Side-chain replacements in a minibinder against ribosomal protein uL6

The target is large ribosomal subunit protein uL6 from Desulforudis audaxviator.

Target sequence: MSRIGRMPIKIPPDVKITIEGNTVRVEGPKGRLEREIPANTKLVVENGRAVIEKAGEEKPGTAMLGLTRTLVANMVDGVTKGFQRNLELTGVGYRASLQGRKLVMTLGYSHPVEYEPPADIEIEVPAVTRIIIRGADKEKVGRVAAKIRSFRSPEPYKGKGVRYEGEKIRLKAGKAGLKKR

Starting binder sequence: SEDEREFRRLMREVYRELRRKAEEYPDEPEFNIMDIIVEMEERGVEFKDLLELVKWVTEMVLRRFGGSGLLSEEDIELLRRMVRYAERLMRSQ

Predicted starting complex, target first:
């Protein structure tokens, strides 16, 4: 039993966990999530806490218990606090807006770029250069953010494009090109 | 070791493919579990543990999506190779 895998997951009172075989369902104010966990693990819920324990004949390794705990803990956080990723647009005339749920961006192409998020992901545009992606599923939020960034990844000279908030962009200028001559 | 370097190379090939599938099929979040495993690998998880993690996620992807049309024959062969390689190395650990 790993120390990480033995750390209890606090279950808030507004979260319900149900377990059917190796499928864990987590319901909370921000939605529902379900996920399979390894057959040699089990989730034990008691007194408002959940713990990952070994199950069956094959003993899971320390890292497997840790991964399983992380996946379940993320589900609990997702259905309560939610997850988000923030994106920024850099470039003259680059802007974002919403048409209902659909994200519409002007990114310097001949047409606007349109993106419809999955039903369980919400997009907010609090400013014309800022996009917030929110959802209960941490991994899906990250993937949606990556997809939106991919519509115009930051270019290497002025950093124009769509970037994660706080992302460091390596800008190329001057000396890097000297070895090419 | 040579086996460890080769396994990590194949693991990165699997990771690259699953990441592509995650972008192509955004409603199927299981394609992203490998991201977590790669982060654990970068933090120095023991090779024995890495084998177990990669085997599990690869088998899960094959079981859930292997007959669904979401995986090409090349993808399925790559994932099967990864599982067999992990199993062989786990027996020698």
């Amino acid at each position: 039993m790993s120390r990480i895998g033995r750390m209890p997951i606090k279950i808030p009172p507004d979260v319900k966990i149900t377990i059917e075989g190796n499928t864990v369902r987590v319901e909370g104010p921000k939605g529902r999530l379900e996920r399979e966990i390894p057959a040699n693990t089990k989730l034990v819920v008691e007194n408002g806490r959940a713990v990952i324990e070994k199950a069956g004949e094959e003993k899971p390794g320390t890292a497997m218990l840790g991964l399983t705990r992380t996946l379940v803990a993320n589900m609990v956080d997702g259905v309560t606090k939610g997850f988000q990723r923030n994106l920024e647009l850099t470039g003259v005339g680059y802007r974002a807006s919403l048409q209902g749920r659909k994200l519409v961006m002007t990114l310097g192409y001949s047409h606007p770029v349109e993106y419809e998020p999955p039903a369980d992901i919400e997009i907010e545009v609090p400013a014309v250069t800022r996009i917030i992606i929110r959802g209960a599923d941490k991994e899906k939020v990250g993937r949606v953010a990556a997809k939106i960034r991919s519509f115009r990844s930051p270019e290497p000279y002025k950093g124009k494009g769509v970037r994660y908030e706080g992302e460091k962009i390596r800008l190329k200028a001057g000396k890097a090109g000297l070895k090419k001559r | 070791s040579e086996d460890e370097r080769e396994f990590r190379r194949l693991m990165r090939e699997v990771y690259r493919e699953l990441r592509r599938k995650a972008e192509e099929y955004p409603d199927e979040p299981e394609f992203n579990i490998m991201d977590i495993i790669v982060e654990m690998e970068e933090r120095g998880v023991e090779f024995k543990d890495l084998l177990e993690l990669v085997k599990w996620v690869t088998e899960m992807v094959l079981r859930r999506f292997g007959g669904s049309g979401l995986l090409s024959e090349e993808d399925i062969e790559l994932l099967r190779r990864m599982v067999r390689y992990a199993e062989r190395l786990m027996r020698s650990q």

All structures and binding effects here are model predictions, so experiments might show something different.

1. The first mutant of the starting binder, our initial working design, is p.Glu52Ile. In helix 3, Glu52 hydrogen-bonds to the target's Gly61 backbone and rests against its Met64. Predicted affinity following the replacement decreases sharply. No reliable pose emerges, so blaming the lost hydrogen bond is only a guess.

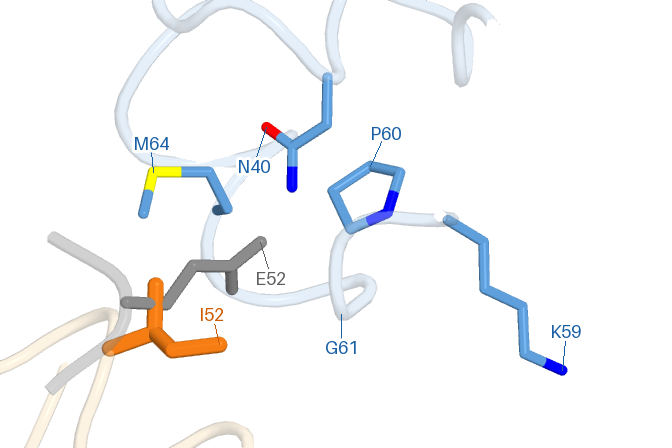
Binder p.Glu52Ile near target Gly61 and Met64, with the old side chain gray, the new one orange and target residues blue. Dashes in these pictures mark polar contacts in a single prediction; the discussion ignores those that don't recur across predictions.

2. Next comes p.Glu17Ile + p.Tyr25His + p.Asp27Phe + p.Asn32Arg. Binder Glu17 has no steady contact, Tyr25 grazes target Arg143, Asp27 pairs with target Lys140, and Asn32 lies against target Glu139 and Arg143. In terms of predicted binding, this mutant is inferior to the working design. Phe27 trades the salt bridge for contact with target Pro118, and Arg32 puts positive charge beside target Arg143. Either could hurt.

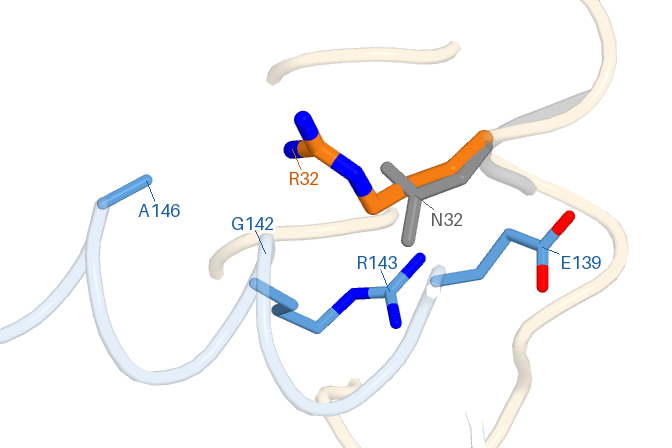
Binder p.Asn32Arg near target Glu139 and Arg143.

3. In p.Glu30Gln + p.Asn32Gly + p.Asp35Glu + p.Val57Ala, only Asn32 starts with steady contacts, to target Glu139 and Arg143. After these replacements, the binder is predicted to hold on far more tightly, and it becomes the working design. In helix 2, Gln30 meets target Arg35 and Glu36, while Glu35 touches target Glu139 and forms a salt bridge with target Arg143. Glycine may clear room for the longer acid, though no single replacement can be credited.

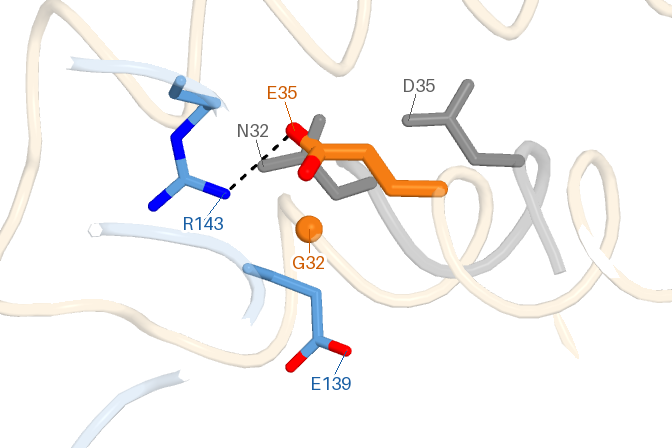
Binder p.Asn32Gly + p.Asp35Glu near target Glu139 and Arg143.

4. The pair p.Ala22Tyr + p.Glu35Gln changes two neighbors of target Arg143: Ala22 in helix 1 and the salt-bridging Glu35. It appears highly detrimental to modelled binding. The pose shifts, and neither new residue keeps a steady contact. Added bulk, lost charge or both may be responsible.

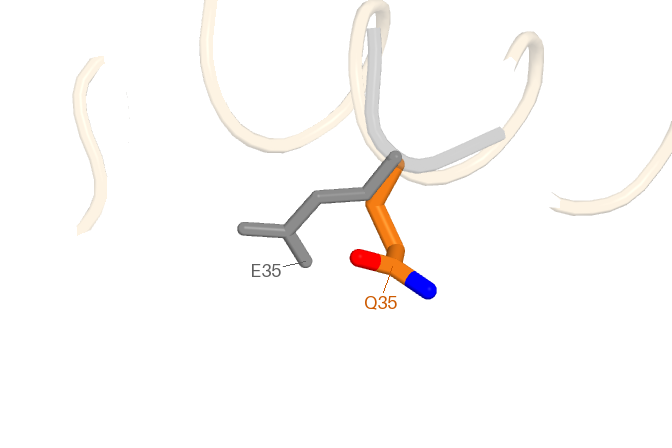
Binder p.Glu35Gln, with the old binder laid onto the new pose.

5. With p.Ile33Asp, an acid replaces a helix 2 side chain that touches target Leu71. The short version of the prediction: worse binding. The binder shifts, and Asp33 pairs with target Arg35. That salt bridge apparently does not repay the loss of hydrophobic contact.

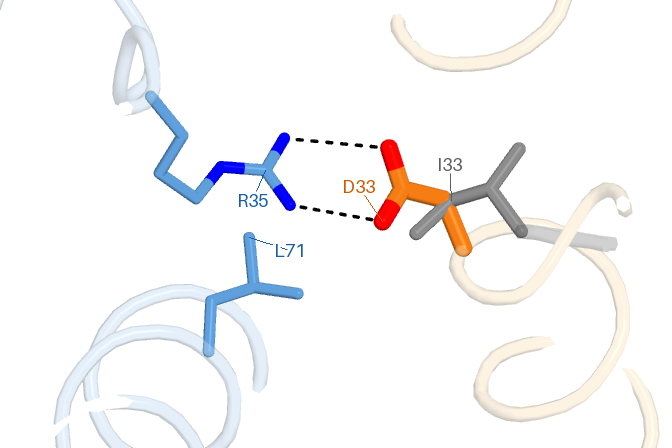
Binder p.Ile33Asp near target Arg35 and Leu71, with the old binder laid onto the new pose.

6. Mutant p.Gln30Pro + p.Ile33Ala alters the residues touching target Arg35 and Glu36, and target Leu71, respectively. Computed affinity, with the working design as reference, probably decreases. Both new side chains only graze the target, and binder Pro29 loses its backbone hydrogen bond to target Arg35. Alanine may be too short, or proline may disturb the start of helix 2.

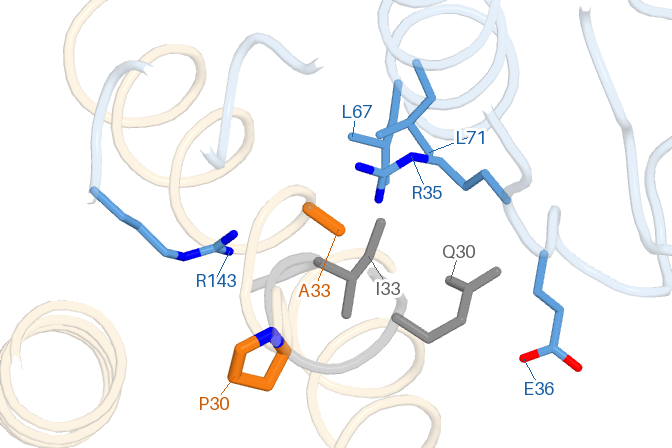
Binder p.Gln30Pro + p.Ile33Ala near target Arg35, Glu36, Leu67, Leu71 and Arg143.

7. Now p.Ala22Tyr is tried alone, enlarging the methyl group that sits against target Arg143. For predicted binding, the mutant is far inferior to the working design. Tyr22 hydrogen-bonds to the target's Asp137 and touches its Glu139, Lys140 and Arg143, but binder Arg64 loses its salt bridge to target Glu36. Despite its extra contacts, the ring seems to disrupt the wider fit.

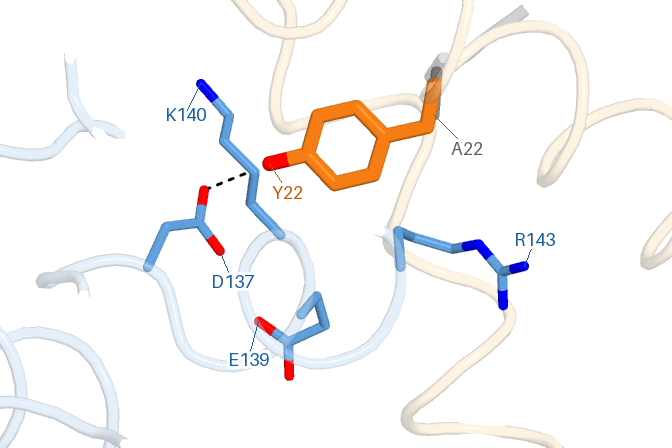
Binder p.Ala22Tyr near target Asp137, Glu139, Lys140 and Arg143.

8. Replacement p.Glu35Thr puts a short, neutral side chain in place of the acid paired with target Arg143. Afterward, the binder is expected to hold on much more loosely than the working design. Thr35 hydrogen-bonds to target Glu139, apparently a poor substitute for the salt bridge.

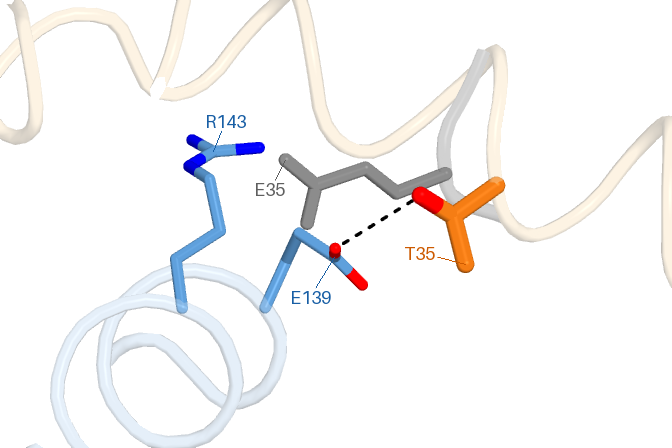
Binder p.Glu35Thr near target Glu139 and Arg143.

9. In helix 3, p.Trp56Asp replaces a ring that lies across target Ile37, Pro38, Met64 and Leu67. This appears strongly detrimental to predicted binding. Asp56 retains only target Met64, suggesting that a small, charged group cannot cover this hydrophobic patch.

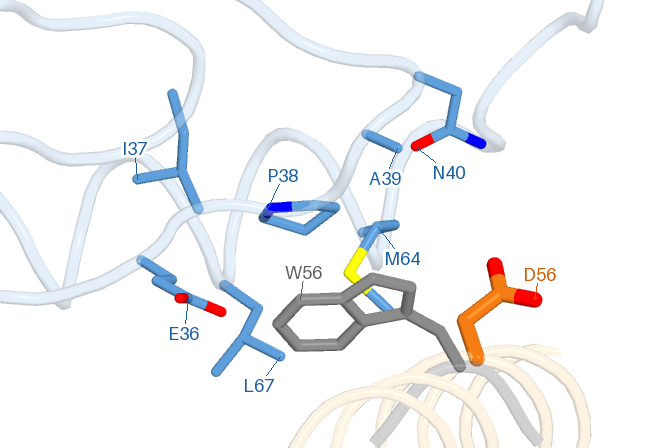
Binder p.Trp56Asp near target Ile37, Pro38, Met64 and Leu67.

10. Mutant p.Pro29Asp + p.Trp56Val changes that same ring and the proline whose backbone bonds to target Arg35. The prediction in brief: much worse binding. Val56 reaches only target Pro38 and Met64, while Asp29 pairs with target Lys140 but approaches the target's acidic Asp120 and Asp137. Valine may be too small despite being hydrophobic, though charge repulsion could contribute.

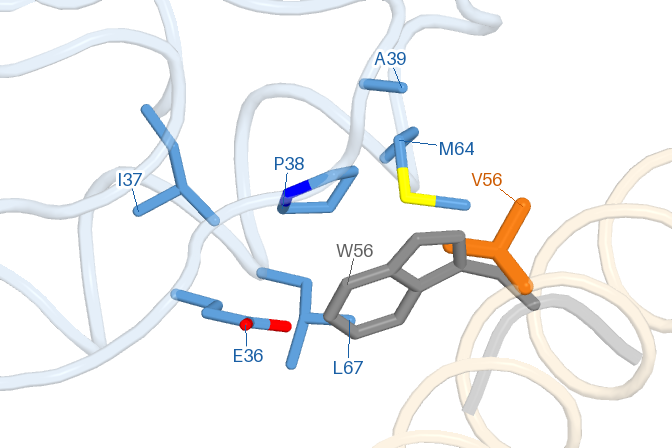
Binder p.Trp56Val near target Ile37, Pro38, Met64 and Leu67.

11. Next is p.Tyr15Leu + p.Gln30Pro + p.Ile33Tyr + p.Leu53Phe. Binder Tyr15 has no steady partner, Gln30 touches target Arg35 and Glu36, Ile33 meets target Leu71, and Leu53 covers target Ala63, Met64 and Leu67. Predicted affinity falls steeply from that of the working design. In a shifted pose, Tyr33 bonds to the target's Glu36 backbone, but Pro30 makes little contact and Phe53 loses target Ala63. The larger rings or the proline may unseat the binder.

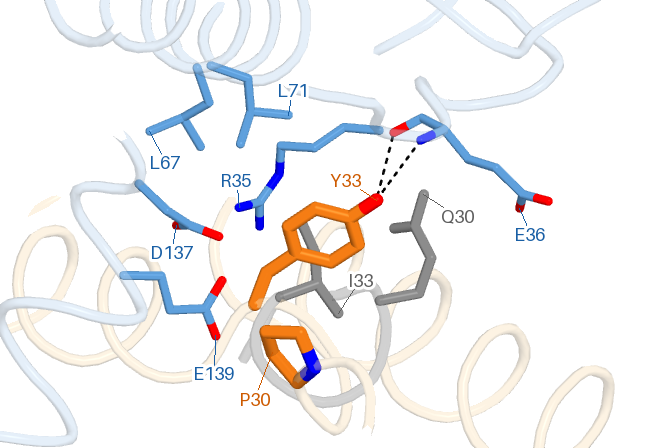
Binder p.Gln30Pro + p.Ile33Tyr near target Arg35, Glu36 and Leu71, with the old binder laid onto the new pose.

12. The pair p.Leu70Lys + p.Asp75Glu alters a loop residue and a helix 4 residue, neither in steady contact with the target. In modelled binding, this mutant is slightly superior, and it becomes the working design. Both positions stay off the interface. Binder Trp56 gains target Glu36 and binder Ile33 loses target Leu71, which does not clearly explain the gain.

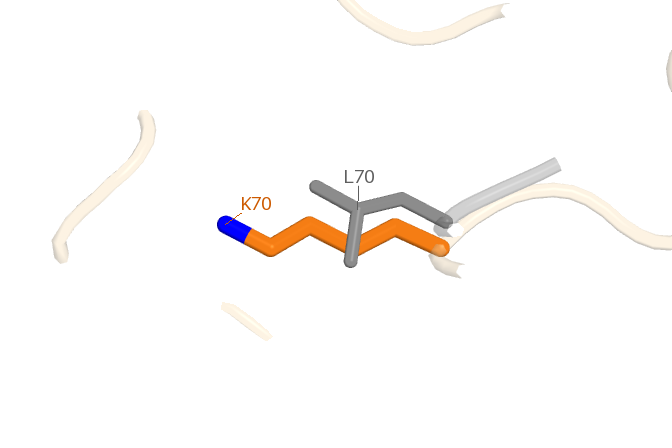
Binder p.Leu70Lys, with no target residue close enough to draw.

13. Replacement p.Glu35Arg reverses the charge of the residue paired with target Arg143. The binder is then predicted to hold on more loosely than the working design. Arg35 of the binder merely brushes target Glu139. As with glutamine and threonine, the missing salt bridge is a plausible cause.

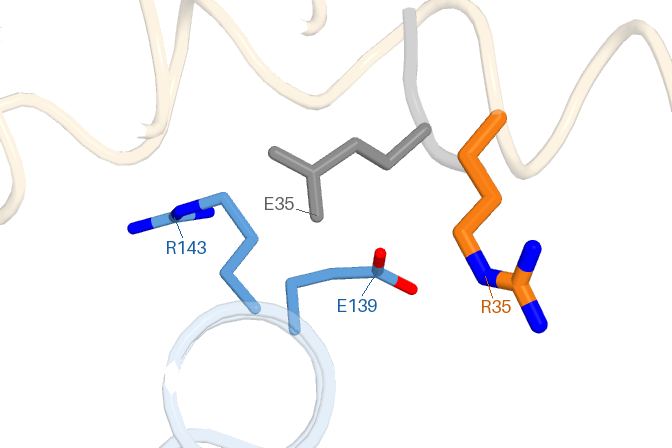
Binder p.Glu35Arg near target Glu139 and Arg143.

14. Mutant p.Gln30Glu + p.Gly32Asn + p.Glu35Asp + p.Ala57Val restores four starting residues. Beforehand, Gln30 touches target Arg35, Gly32 skims the surface, Glu35 pairs with target Arg143, and Ala57 has no steady contact. The reversal appears detrimental to computed binding. Asp35 keeps the salt bridge and Asn32 hydrogen-bonds to target Arg143, but Glu30 sits near target Glu36. That repulsion may contribute, and the bridge alone seems insufficient.

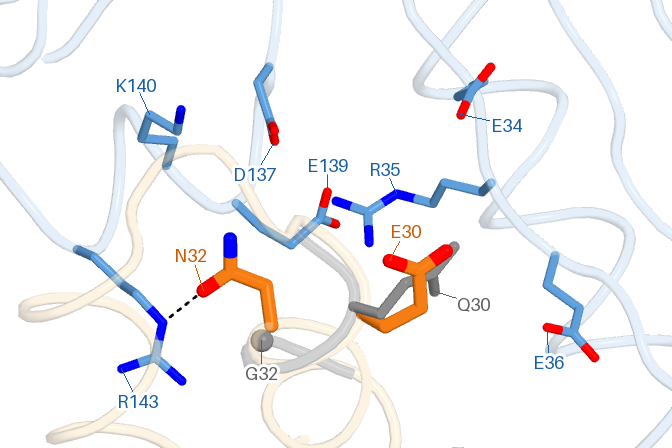
Binder p.Gln30Glu + p.Gly32Asn near target Arg35, Glu36, Glu139 and Arg143.

15. With p.Gln30Asn, the amide resting against target Arg35 becomes one carbon shorter. The short version: likely no change in predicted binding, so the working design stays. Asn30 hydrogen-bonds to the target's Glu36 backbone, suggesting that either neutral amide suits this spot.

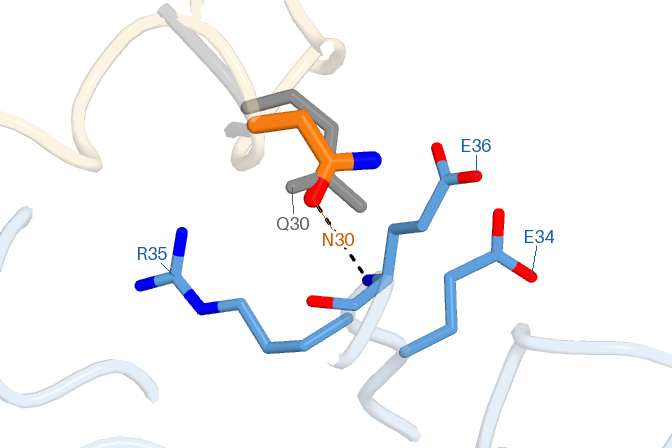
Binder p.Gln30Asn near target Glu34, Arg35 and Glu36.

16. In p.Ile36Arg + p.Glu52Val, the outgoing isoleucine touches target Leu67 and Glu139, and the glutamate contacts target Gly61 and Met64. Predicted affinity is maintained, and the working design is unchanged. Arg36 keeps both contacts and forms a salt bridge with target Glu139, albeit near target Lys138, while Val52 loses the hydrogen bond. A gain may offset a loss, or both effects may be small.

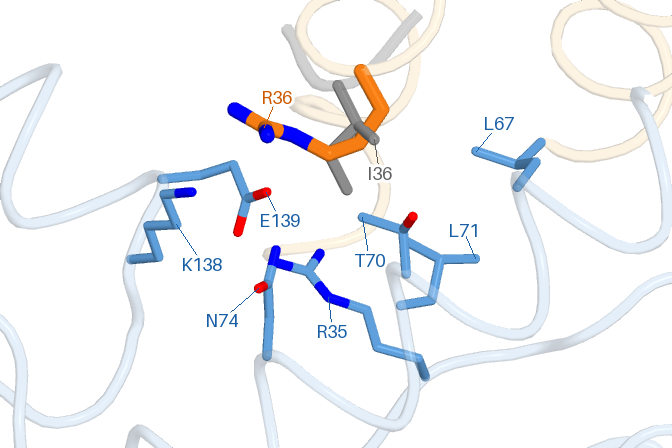
Binder p.Ile36Arg near target Leu67, Lys138 and Glu139.

17. Replacement p.Tyr85Leu changes a helix 4 residue with no steady target contact. In terms of predicted binding, the mutant is slightly superior and becomes the working design. Leu85 also stays off the interface. Binder Ile33 regains target Leu71, but the contacts show no direct link to the replacement.

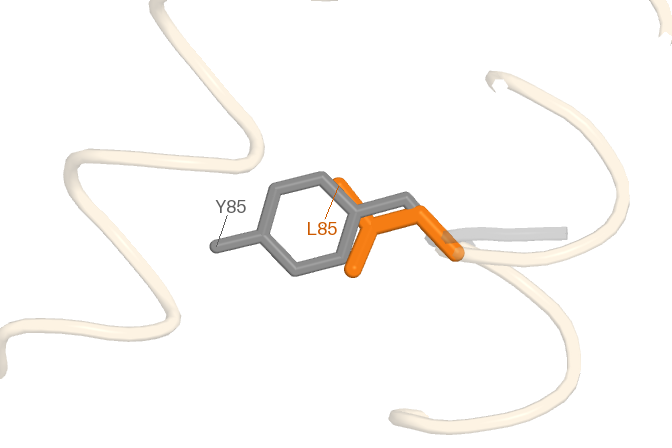
Binder p.Tyr85Leu, with no target residue close enough to draw.

The best design overall is mutant 17, which carries p.Glu30Gln + p.Asn32Gly + p.Asp35Glu + p.Val57Ala + p.Leu70Lys + p.Asp75Glu + p.Tyr85Leu. It has a confidently modelled interface and is predicted to bind far better than the starting binder.

Final binder sequence: SEDEREFRRLMREVYRELRRKAEEYPDEPQFGIMEIIVEMEERGVEFKDLLELVKWATEMVLRRFGGSGKLSEEEIELLRRMVRLAERLMRSQ

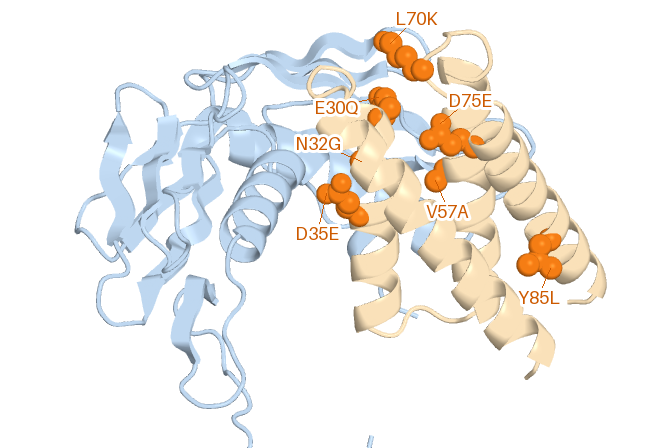
The final complex, with the target pale blue, the binder pale orange and side chains that differ from the start as orange spheres.

Against this target, the predictions favor a hydrophobic center with matched charges around it. Binder Trp56 spreads a large ring over target Ile37, Pro38, Met64 and Leu67. Binder Met40 and Leu53 cover target Ala63 and Leu67, and binder Ile33 offers a nonpolar partner to target Leu71. At the edges, binder Glu35 pairs with target Arg143, binder Arg63 and Arg64 pair with target Glu36, and binder Glu52 bonds to the target's Gly61 backbone.

The predictions also favor a small residue at binder position 22 and a neutral amide at 30, while glycine at 32 is supported only as part of a group. They argue against tyrosine at 22, aspartate at 33, a neutral or positive residue at 35, isoleucine at 52 and a small residue at 56, even when the replacement brings a new hydrogen bond or salt bridge.